# Antibody Fv variants against a phage gp6-like head-tail connector protein

The target was a phage gp6-like head-tail connector protein: MYITLCEAKKHLLIDYSFNQDDEYILALIDVAEDAVAINLNVQLASITVGGELPPAVKAAILLLVGNLYANREPVAYTSVNKVPYTFDYLISLYKNYK

The starting Fv, numbered sequentially along each chain, was: VH: QVQLVQSGAEVKKPGASVKVSCKASGYAFTVHPIEWVRQAPRQGLEWMGEISPKYNDTRLNQKFKDRVTMTRDTSTSTVYMELSSLRSEDTAVYYCARDYSQGLLDYWGQGTLVTVSS VL: DIVMTQTPLSLSVTPGQPASISCRSSQSLLDDDGDEFLYWYLHKPGQPPQLLIYEVSNRDSGVPDRFSGSGSGTDFTLKISRVEAEDVGVYYCMQATHLPPTFGGGTKVEIK

Predicted complex (target, then binder):
């Protein structure tokens, strides 16, 4: 996965040493990367630069992780269709430059 | 319980290739990268590269990029490291390790001794 | 590549006495987010390396509290408040802030 557990916990304002939710957060990252790849109709590996995702794509993945974590939603594809307006905006910026 | 089990020791001649396997169990295989680290006799640890099982993509130490190939098989939860054009200085113990988060190598395989001699 | 310089190369310590290991990087390990990916590993004879400290100062699960990490930027330290027989081995610092990840040369700790 391109988003690290450290990055996700920082976005969620969770102290790195608090590891109770680590397995759940990792599952959310996995789902969020897939959901963003589907929304962009790309393989994420094909859009990396120097092993890093574009900043707008990283931001979209982290926003989705934050939304799913805050709502305790199931890690399933259909759950990610209810994403914040900011997510749709970030995705549209990337699509417009492709 | 998280466990990484590596293939057994190998003896190779210069110019040959070696392929070391690392079978993961006890966790979601595709969620964590696997890194490869080696130690030559009387020397320190050297990072060779990593593989992301989710995407089957790699980041390789430039020192080895022309000689090392990393692959995975998600159906068996196994990663492979193949080192070609072996030299005597490639004699080392080769470890696979789970990358929990950006260099946090929390579980290591038992190591695989590769001996390159004429 | 980032060079990680460990000092001393070896330590011979009386049981129950403290030990201190220095690790210096050729560049700052502070990334844009303010994180420092500096790790300490112990390599005991006949075993694979084991994680002791992650991100400068956090002990891994099961690591005794006599181990502590500190530092920032380019200078990092591992301290063992009271060395025990089970602490014998080679200690490595490792940075993962910059590609490729690099290890220090190691510090051998022995009981005298």
């Amino acid at each position: 996965m391109y988003i690290t557990l450290c990055e996700a916990k920082k976005h969620l304002l969770i102290d790195y040493s608090f590891n109770q939710d680590d397995e759940y957060i990792l599952a959310l990252i996995d789902v969020a990367e897939d959901a963003v790849a589907i929304n962009l109709n790309v393989q994420l590996a094909s859009i990396t630069v120097g092993g890093e995702l574009p900043p707008a794509v990283k931001a979209a993945i982290l926003l989705l992780v934050g939304n799913l974590y805050a709502n305790r939603e199931p890690v399933a594809y259909t759950s990610v269709n209810k994403v914040p307006y900011t997510f749709d905006y970030l995705i549209s910026l990337y699509k417009n430059y492709k | 319980q998280v466990q990484l089990v590596q293939s057994g020791a190998e003896v190779k001649k210069p110019g040959a290739s070696v392929k070391v396997s690392c079978k993961a169990s006890g966790y979601a295989f595709t969620v964590h990268p696997i890194e490869w680290v080696r130690q030559a006799p009387r020397q320190g640890l050297e990072w060779m590269g990593e593989i992301s099982p989710k995407y089957n993509d790699t980041r390789l130490n430039q020192k080895f990029k022309d000689r090392v190939t990393m692959t995975r098989d998600t159906s068996t939860s196994t990663v492979y490291m193949e080192l070609s054009s072996l030299r005597s200085e490639d004699t080392a113990v080769y470890y696979c390790a789970r990358d929990y988060s950006q260099g946090l190598l929390d579980y290591w395989g038992q190591g695989t001794l590769v001996t390159v001699s004429s | 590549d980032i060079v990680m310089t460990q000092t001393p190369l070896s330590l011979s310590v009386t049981p129950g006495q403290p030990a201190s290991i220095s690790c210096r990087s050729s560049q700052s390990l502070l990334d844009d987010d303010g994180d420092e990916f500096l790790y300490w590993y112990l390599h005991k004879p006949g075993q694979p390396p084991q994680l002791l400290i992650y991100e400068v100062s956090n002990r891994d699960s099961g690591v005794p509290d006599r181990f502590s990490g500190s530092g920032s930027g380019t200078d990092f330290t591992l301290k063992i408040s009271r060395v025990e027989a089970e602490d014998v081995g080679v200690y490595y610092c490792m940075q993962a802030t910059h590609l490729p990840p690099t290890f220090g040369g190691g510090t051998k700790v022995e009981i005298k």

Every structure and every effect on binding described here came from computational prediction, and none was measured.

## CDR-H2 and the light-chain edge

The first step was H:Y55L, and the verdict was that predicted binding worsened sharply. (H: and L: mark the antibody's heavy and light chains, and residues without a prefix are the target's.) This CDR-H2 tyrosine had rested against M1 and Y2 and hydrogen bonded to E33. Leucine has neither its ring nor its hydroxyl, and the variant could not be placed reliably on the target.

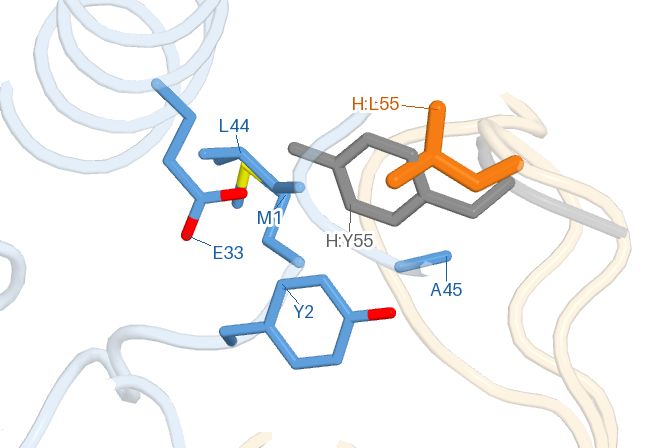
H:Y55L laid onto the earlier pose near M1, Y2 and E33, with the old side chain gray, the new one orange and target residues blue, as in the other close-ups. Here and below, any dashes link polar atoms that lie close in one sampled model; the text follows the consensus of the predictions, so the two can differ.

The L:F37Y variant's modelled grip was looser than the starting design's. The phenylalanine, in CDR-L1, had lain against C6, and with tyrosine there the binding orientation became uncertain. The added hydroxyl may have crowded a snug, nonpolar contact.

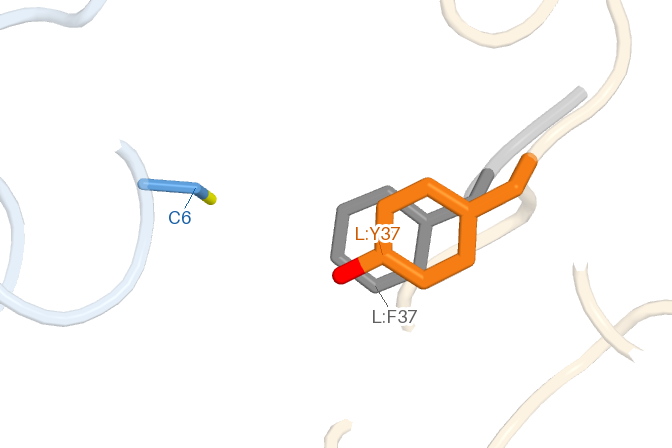
L:F37Y beside the target's C6.

For L:D33W, the computed call was that binding stayed flat, so the starting design was kept. Both residues at this CDR-L1 position leaned on K10 and made a backbone hydrogen bond to it. A bond through the main chain asks little of the side chain, which probably explains why such a large substitution was tolerated.

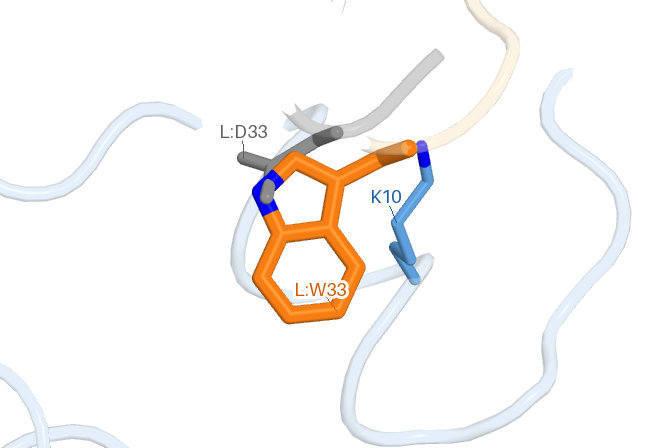
L:D33W beside the target's K10.

## The helical face of the target

Next came H:Y100V, which greatly diminished predicted binding. The CDR-H3 tyrosine had touched two helical residues, L5 and D22, and hydrogen bonded to D22. The valine variant gave no dependable complex, most likely because a short, branched side chain could neither span that surface nor supply the bond.

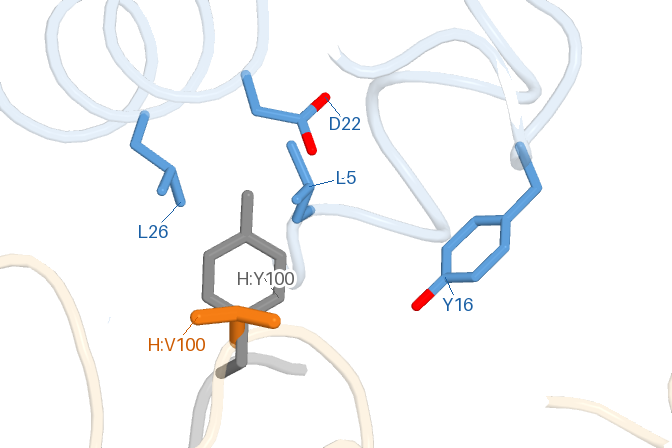
H:Y100V among the target's L5, Y16, D22 and L26.

After H:V31Y, binding was predicted to be far better than that of the starting design, and this variant became the best design so far. The CDR-H1 valine had reached only M1 and L26. Tyrosine kept both and extended along the helix to A27 and D30, while H:R59 picked up a contact with G51 elsewhere. The larger ring appeared to cover surface that valine had left open.

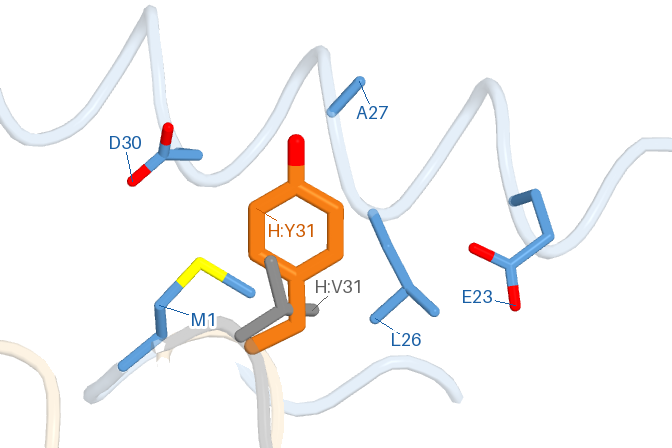
H:V31Y against the target's M1, E23, L26, A27 and D30.

## The patch around C6, K10 and Y16

The computed verdict on H:S101Y was that binding worsened. This CDR-H3 serine had hydrogen bonded to the backbone of C6 and to Y16, against which it also rested. Tyrosine merely lay against C6. The bond from H:S52 to the M1 backbone also disappeared, as did the contacts of H:R59 with G51 and H:L104 with Y16, suggesting that the bulky ring disturbed the seating of the wider interface.

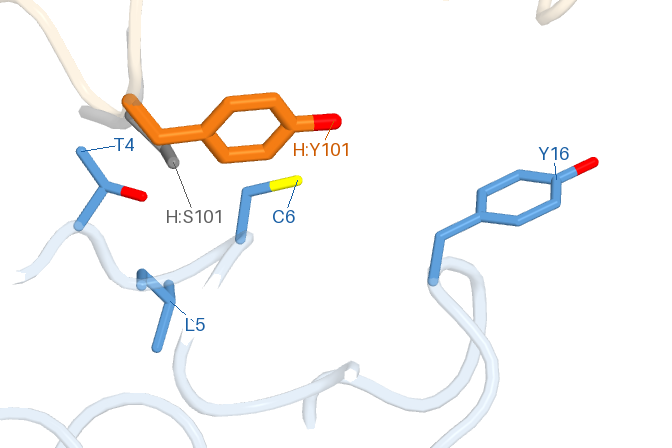
H:S101Y near the target's T4, L5, C6 and Y16.

With L:D33N, the expected grip was neither tighter nor looser, and aspartate stayed. Asparagine preserved both the backbone hydrogen bond and the packing with K10. As with tryptophan, removing the negative charge seemed to cost little, even beside a lysine.

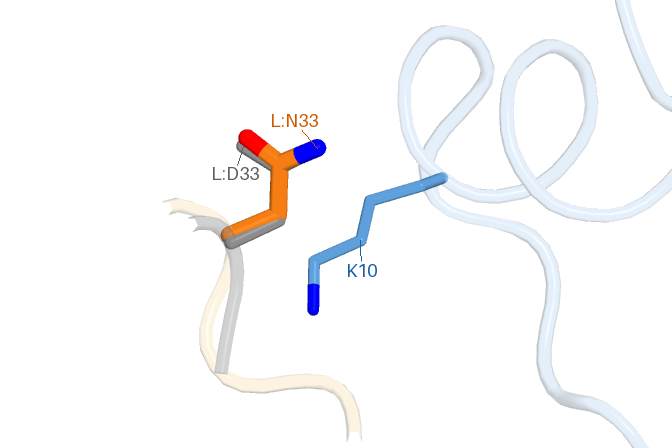
L:D33N beside the target's K10.

The call for H:L104E was that predicted binding went up, and the substitution was carried forward with H:V31Y. Leucine at this CDR-H3 position had simply touched Y16, in a target loop. Glutamate kept that contact and added a hydrogen bond to the same residue. Its methylenes can lie against a ring while its carboxylate accepts a bond from the tyrosine hydroxyl, a plausible source of the gain.

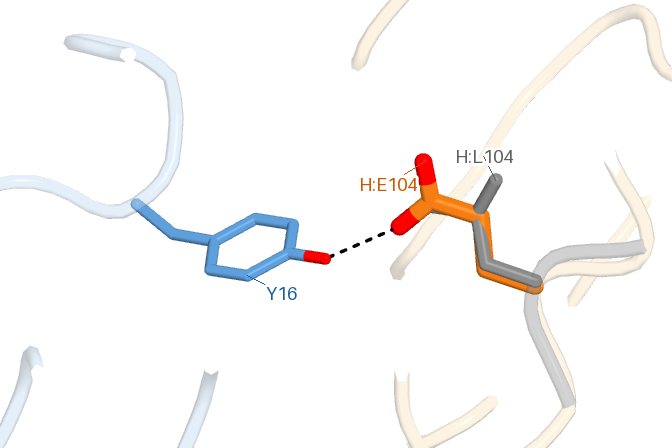
H:L104E beside the target's Y16.

## The target's N-terminus and its surroundings

The following step examined H:S52L, which enhanced modelled binding and joined the best design so far. The CDR-H2 serine had hydrogen bonded to the backbone of M1. Leucine gave up that bond and nestled against M1 and Y2, and H:D57 gained a contact with A45. Covering these two largely hydrophobic residues was apparently worth more than the polar bond.

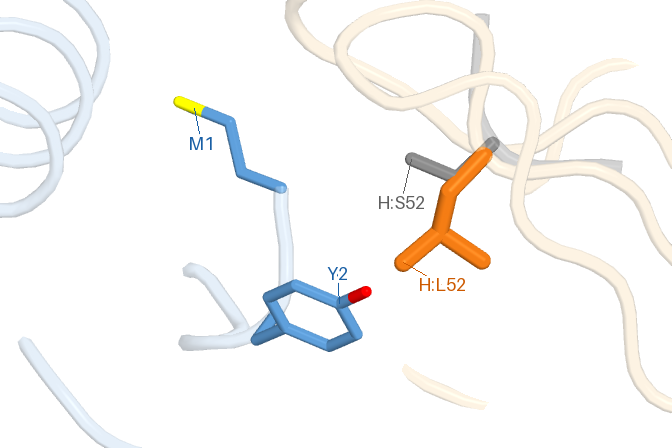
H:S52L against the target's M1 and Y2.

For H:Q102E, the verdict was that predicted binding held steady, and it was not kept. The CDR-H3 glutamine had only grazed T4, whereas glutamate hydrogen bonded to it and made close contact with T4 and C6. However, its charge sat near that of E7, and packing was lost between H:Y100 and D22 and between H:E104 and Y16. The gains and costs may have cancelled.

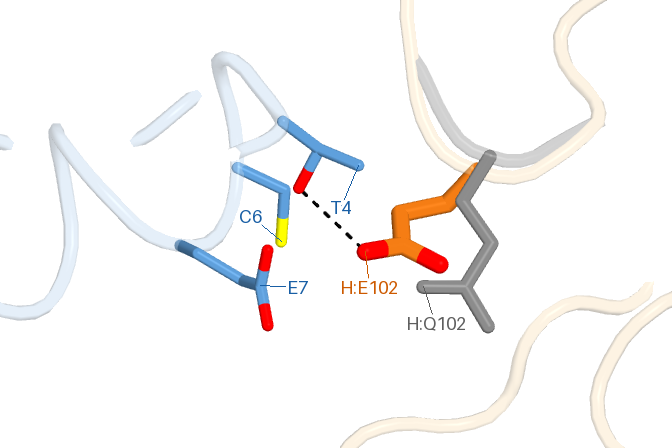
H:Q102E near the target's T4, C6 and E7.

The H:K54Y variant's computed grip was far looser than that of the best design so far. This CDR-H2 lysine had formed salt bridges with D30 and D34, about one helical turn apart. Tyrosine cannot offer that acidic pair a positive charge, which is probably why no convincing binding arrangement emerged.

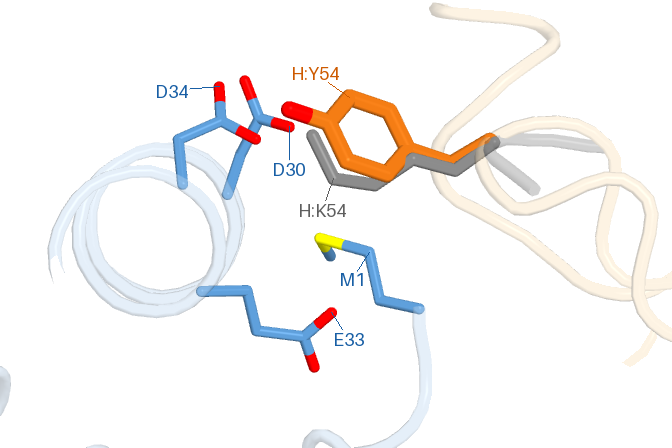
H:K54Y laid onto the earlier pose near the target's M1, D30, E33 and D34.

The call on H:Y31G was that expected binding went down. Where tyrosine had covered M1, L26, A27 and D30, glycine only brushed M1 and L26, and H:Y100 also stopped packing against D22. Together with the valine comparison, this suggested that the site rewarded a side chain large enough to lie along the helix.

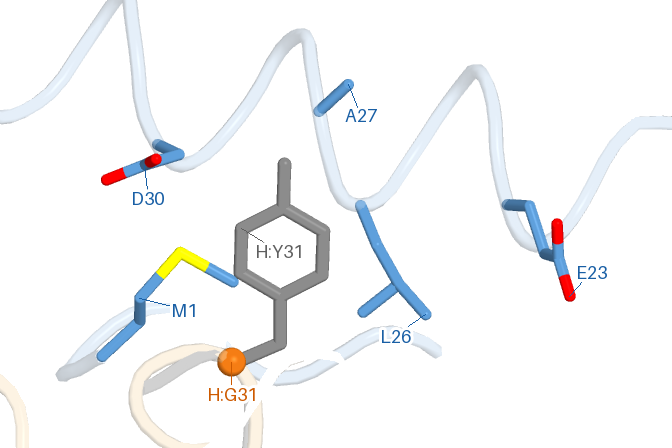
H:Y31G against the target's M1, E23, L26, A27 and D30.

When H:L52V was examined, predicted binding was essentially unaffected, and leucine stayed. Valine held on to M1 but no longer reached Y2. Leucine's contact with Y2 therefore seemed dispensable, and nonpolar contact with M1 the likelier reason for its advantage over serine.

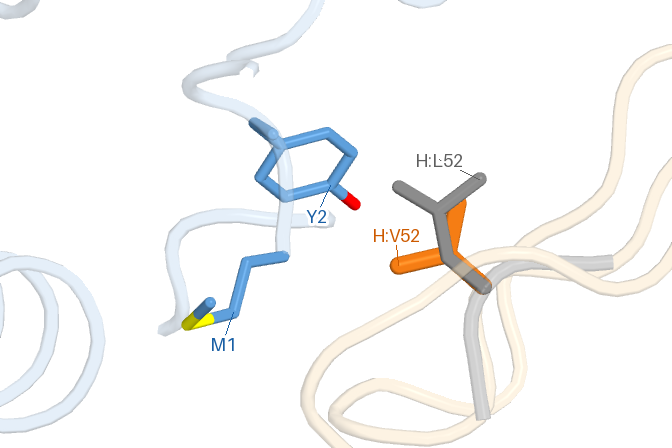
H:L52V beside the target's M1 and Y2.

After H:L52I, modelled binding was on par with that of the best design so far, which again remained unchanged. Isoleucine touched M1 and Y2 just as leucine had. The position appeared to favor an aliphatic side chain without caring much about its branching.

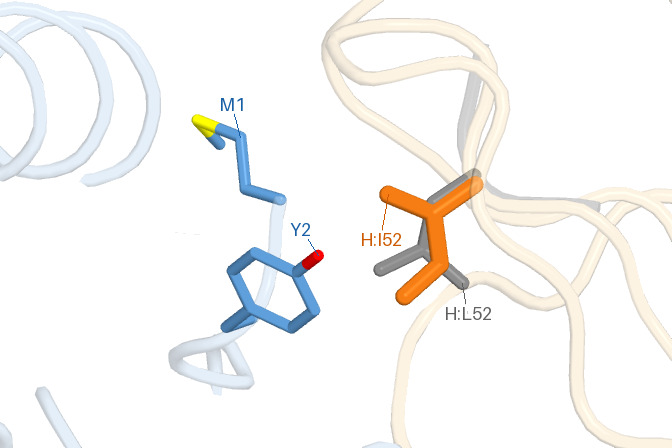
H:L52I beside the target's M1 and Y2.

The verdict on H:Y55F was that computed binding worsened greatly. In the best design so far, the tyrosine lay against Y2, E33 and L44 and hydrogen bonded to E33. Phenylalanine lacks only the hydroxyl, yet, like leucine earlier, it left no trustworthy placement on the target. That pointed to the hydroxyl, presumably through its bond to E33, as something hydrophobic bulk alone could not replace.

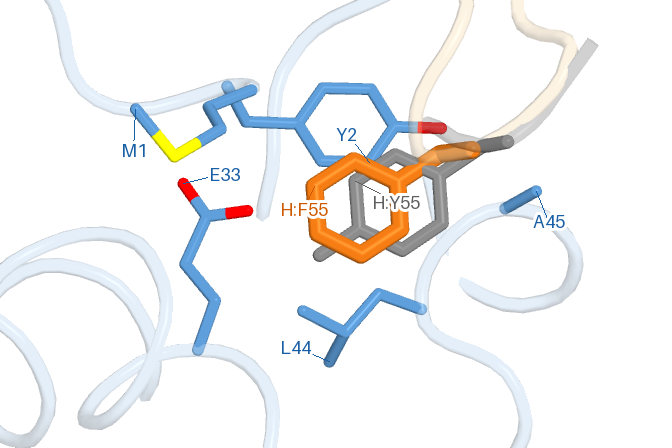
H:Y55F laid onto the earlier pose near the target's M1, Y2, E33, L44 and A45.

## The middle of CDR-H3

The H:S101R variant's predicted grip was much looser than before. Serine had bonded to the C6 backbone and rested on Y16. Arginine found no consistent partner on the target, and the antibody shifted position. Since tyrosine had also fared worse here, the simplest reading was that the site had little room for a large side chain.

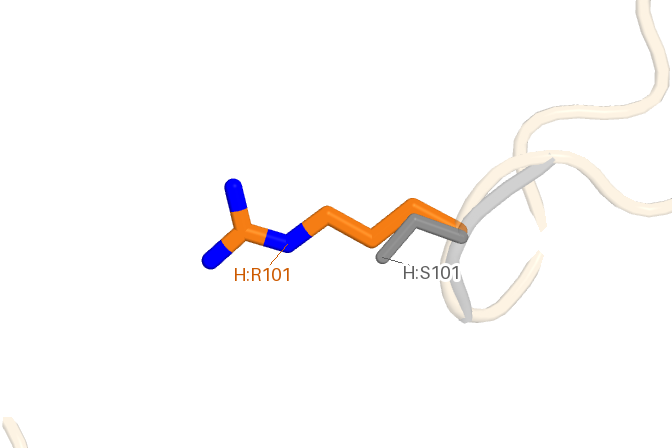
H:S101R with the old binder laid onto the new pose, where no target residue is close enough to be drawn.

## What the target wants from a binder

The best design overall was H:V31Y + H:S52L + H:L104E, which had a confidently modelled interface and was predicted to bind far better than the start: VH: QVQLVQSGAEVKKPGASVKVSCKASGYAFTYHPIEWVRQAPRQGLEWMGEILPKYNDTRLNQKFKDRVTMTRDTSTSTVYMELSSLRSEDTAVYYCARDYSQGELDYWGQGTLVTVSS VL: DIVMTQTPLSLSVTPGQPASISCRSSQSLLDDDGDEFLYWYLHKPGQPPQLLIYEVSNRDSGVPDRFSGSGSGTDFTLKISRVEAEDVGVYYCMQATHLPPTFGGGTKVEIK

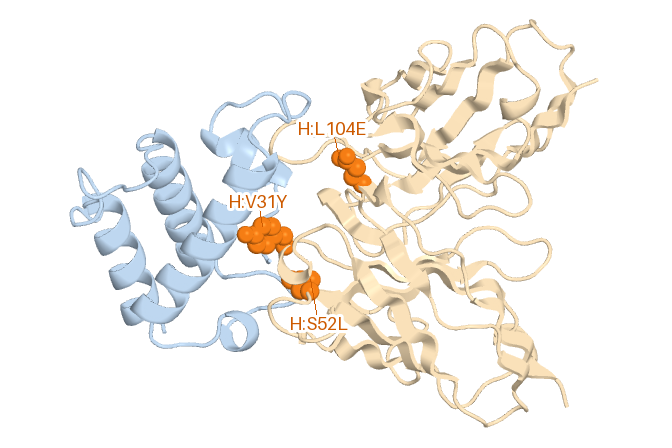
The whole final complex, with the target pale blue, the binder pale orange and the side chains of H:V31Y + H:S52L + H:L104E as orange spheres.

The predictions favored an interface carried mainly by the heavy chain and anchored on the target's acidic helical residues. This meant a positive charge at H:54 for D30 and D34, a tyrosine at H:55 to bond with E33, and another at H:100 to reach L5 and D22. Around those anchors they favored a large aromatic at H:31, an aliphatic residue at H:52 against M1, a small hydrogen-bonding residue at H:101 by the C6 backbone, and glutamate at H:104 to pair with Y16. On the light chain, phenylalanine was preferred at L:37, while L:33 accepted every side chain tried.

The predictions argued against removing the anchors' charge or hydroxyls, shrinking H:31, putting bulk at H:101 or adding a hydroxyl at L:37. An acid at H:102, close to E7, made new contacts but brought no predicted gain in binding.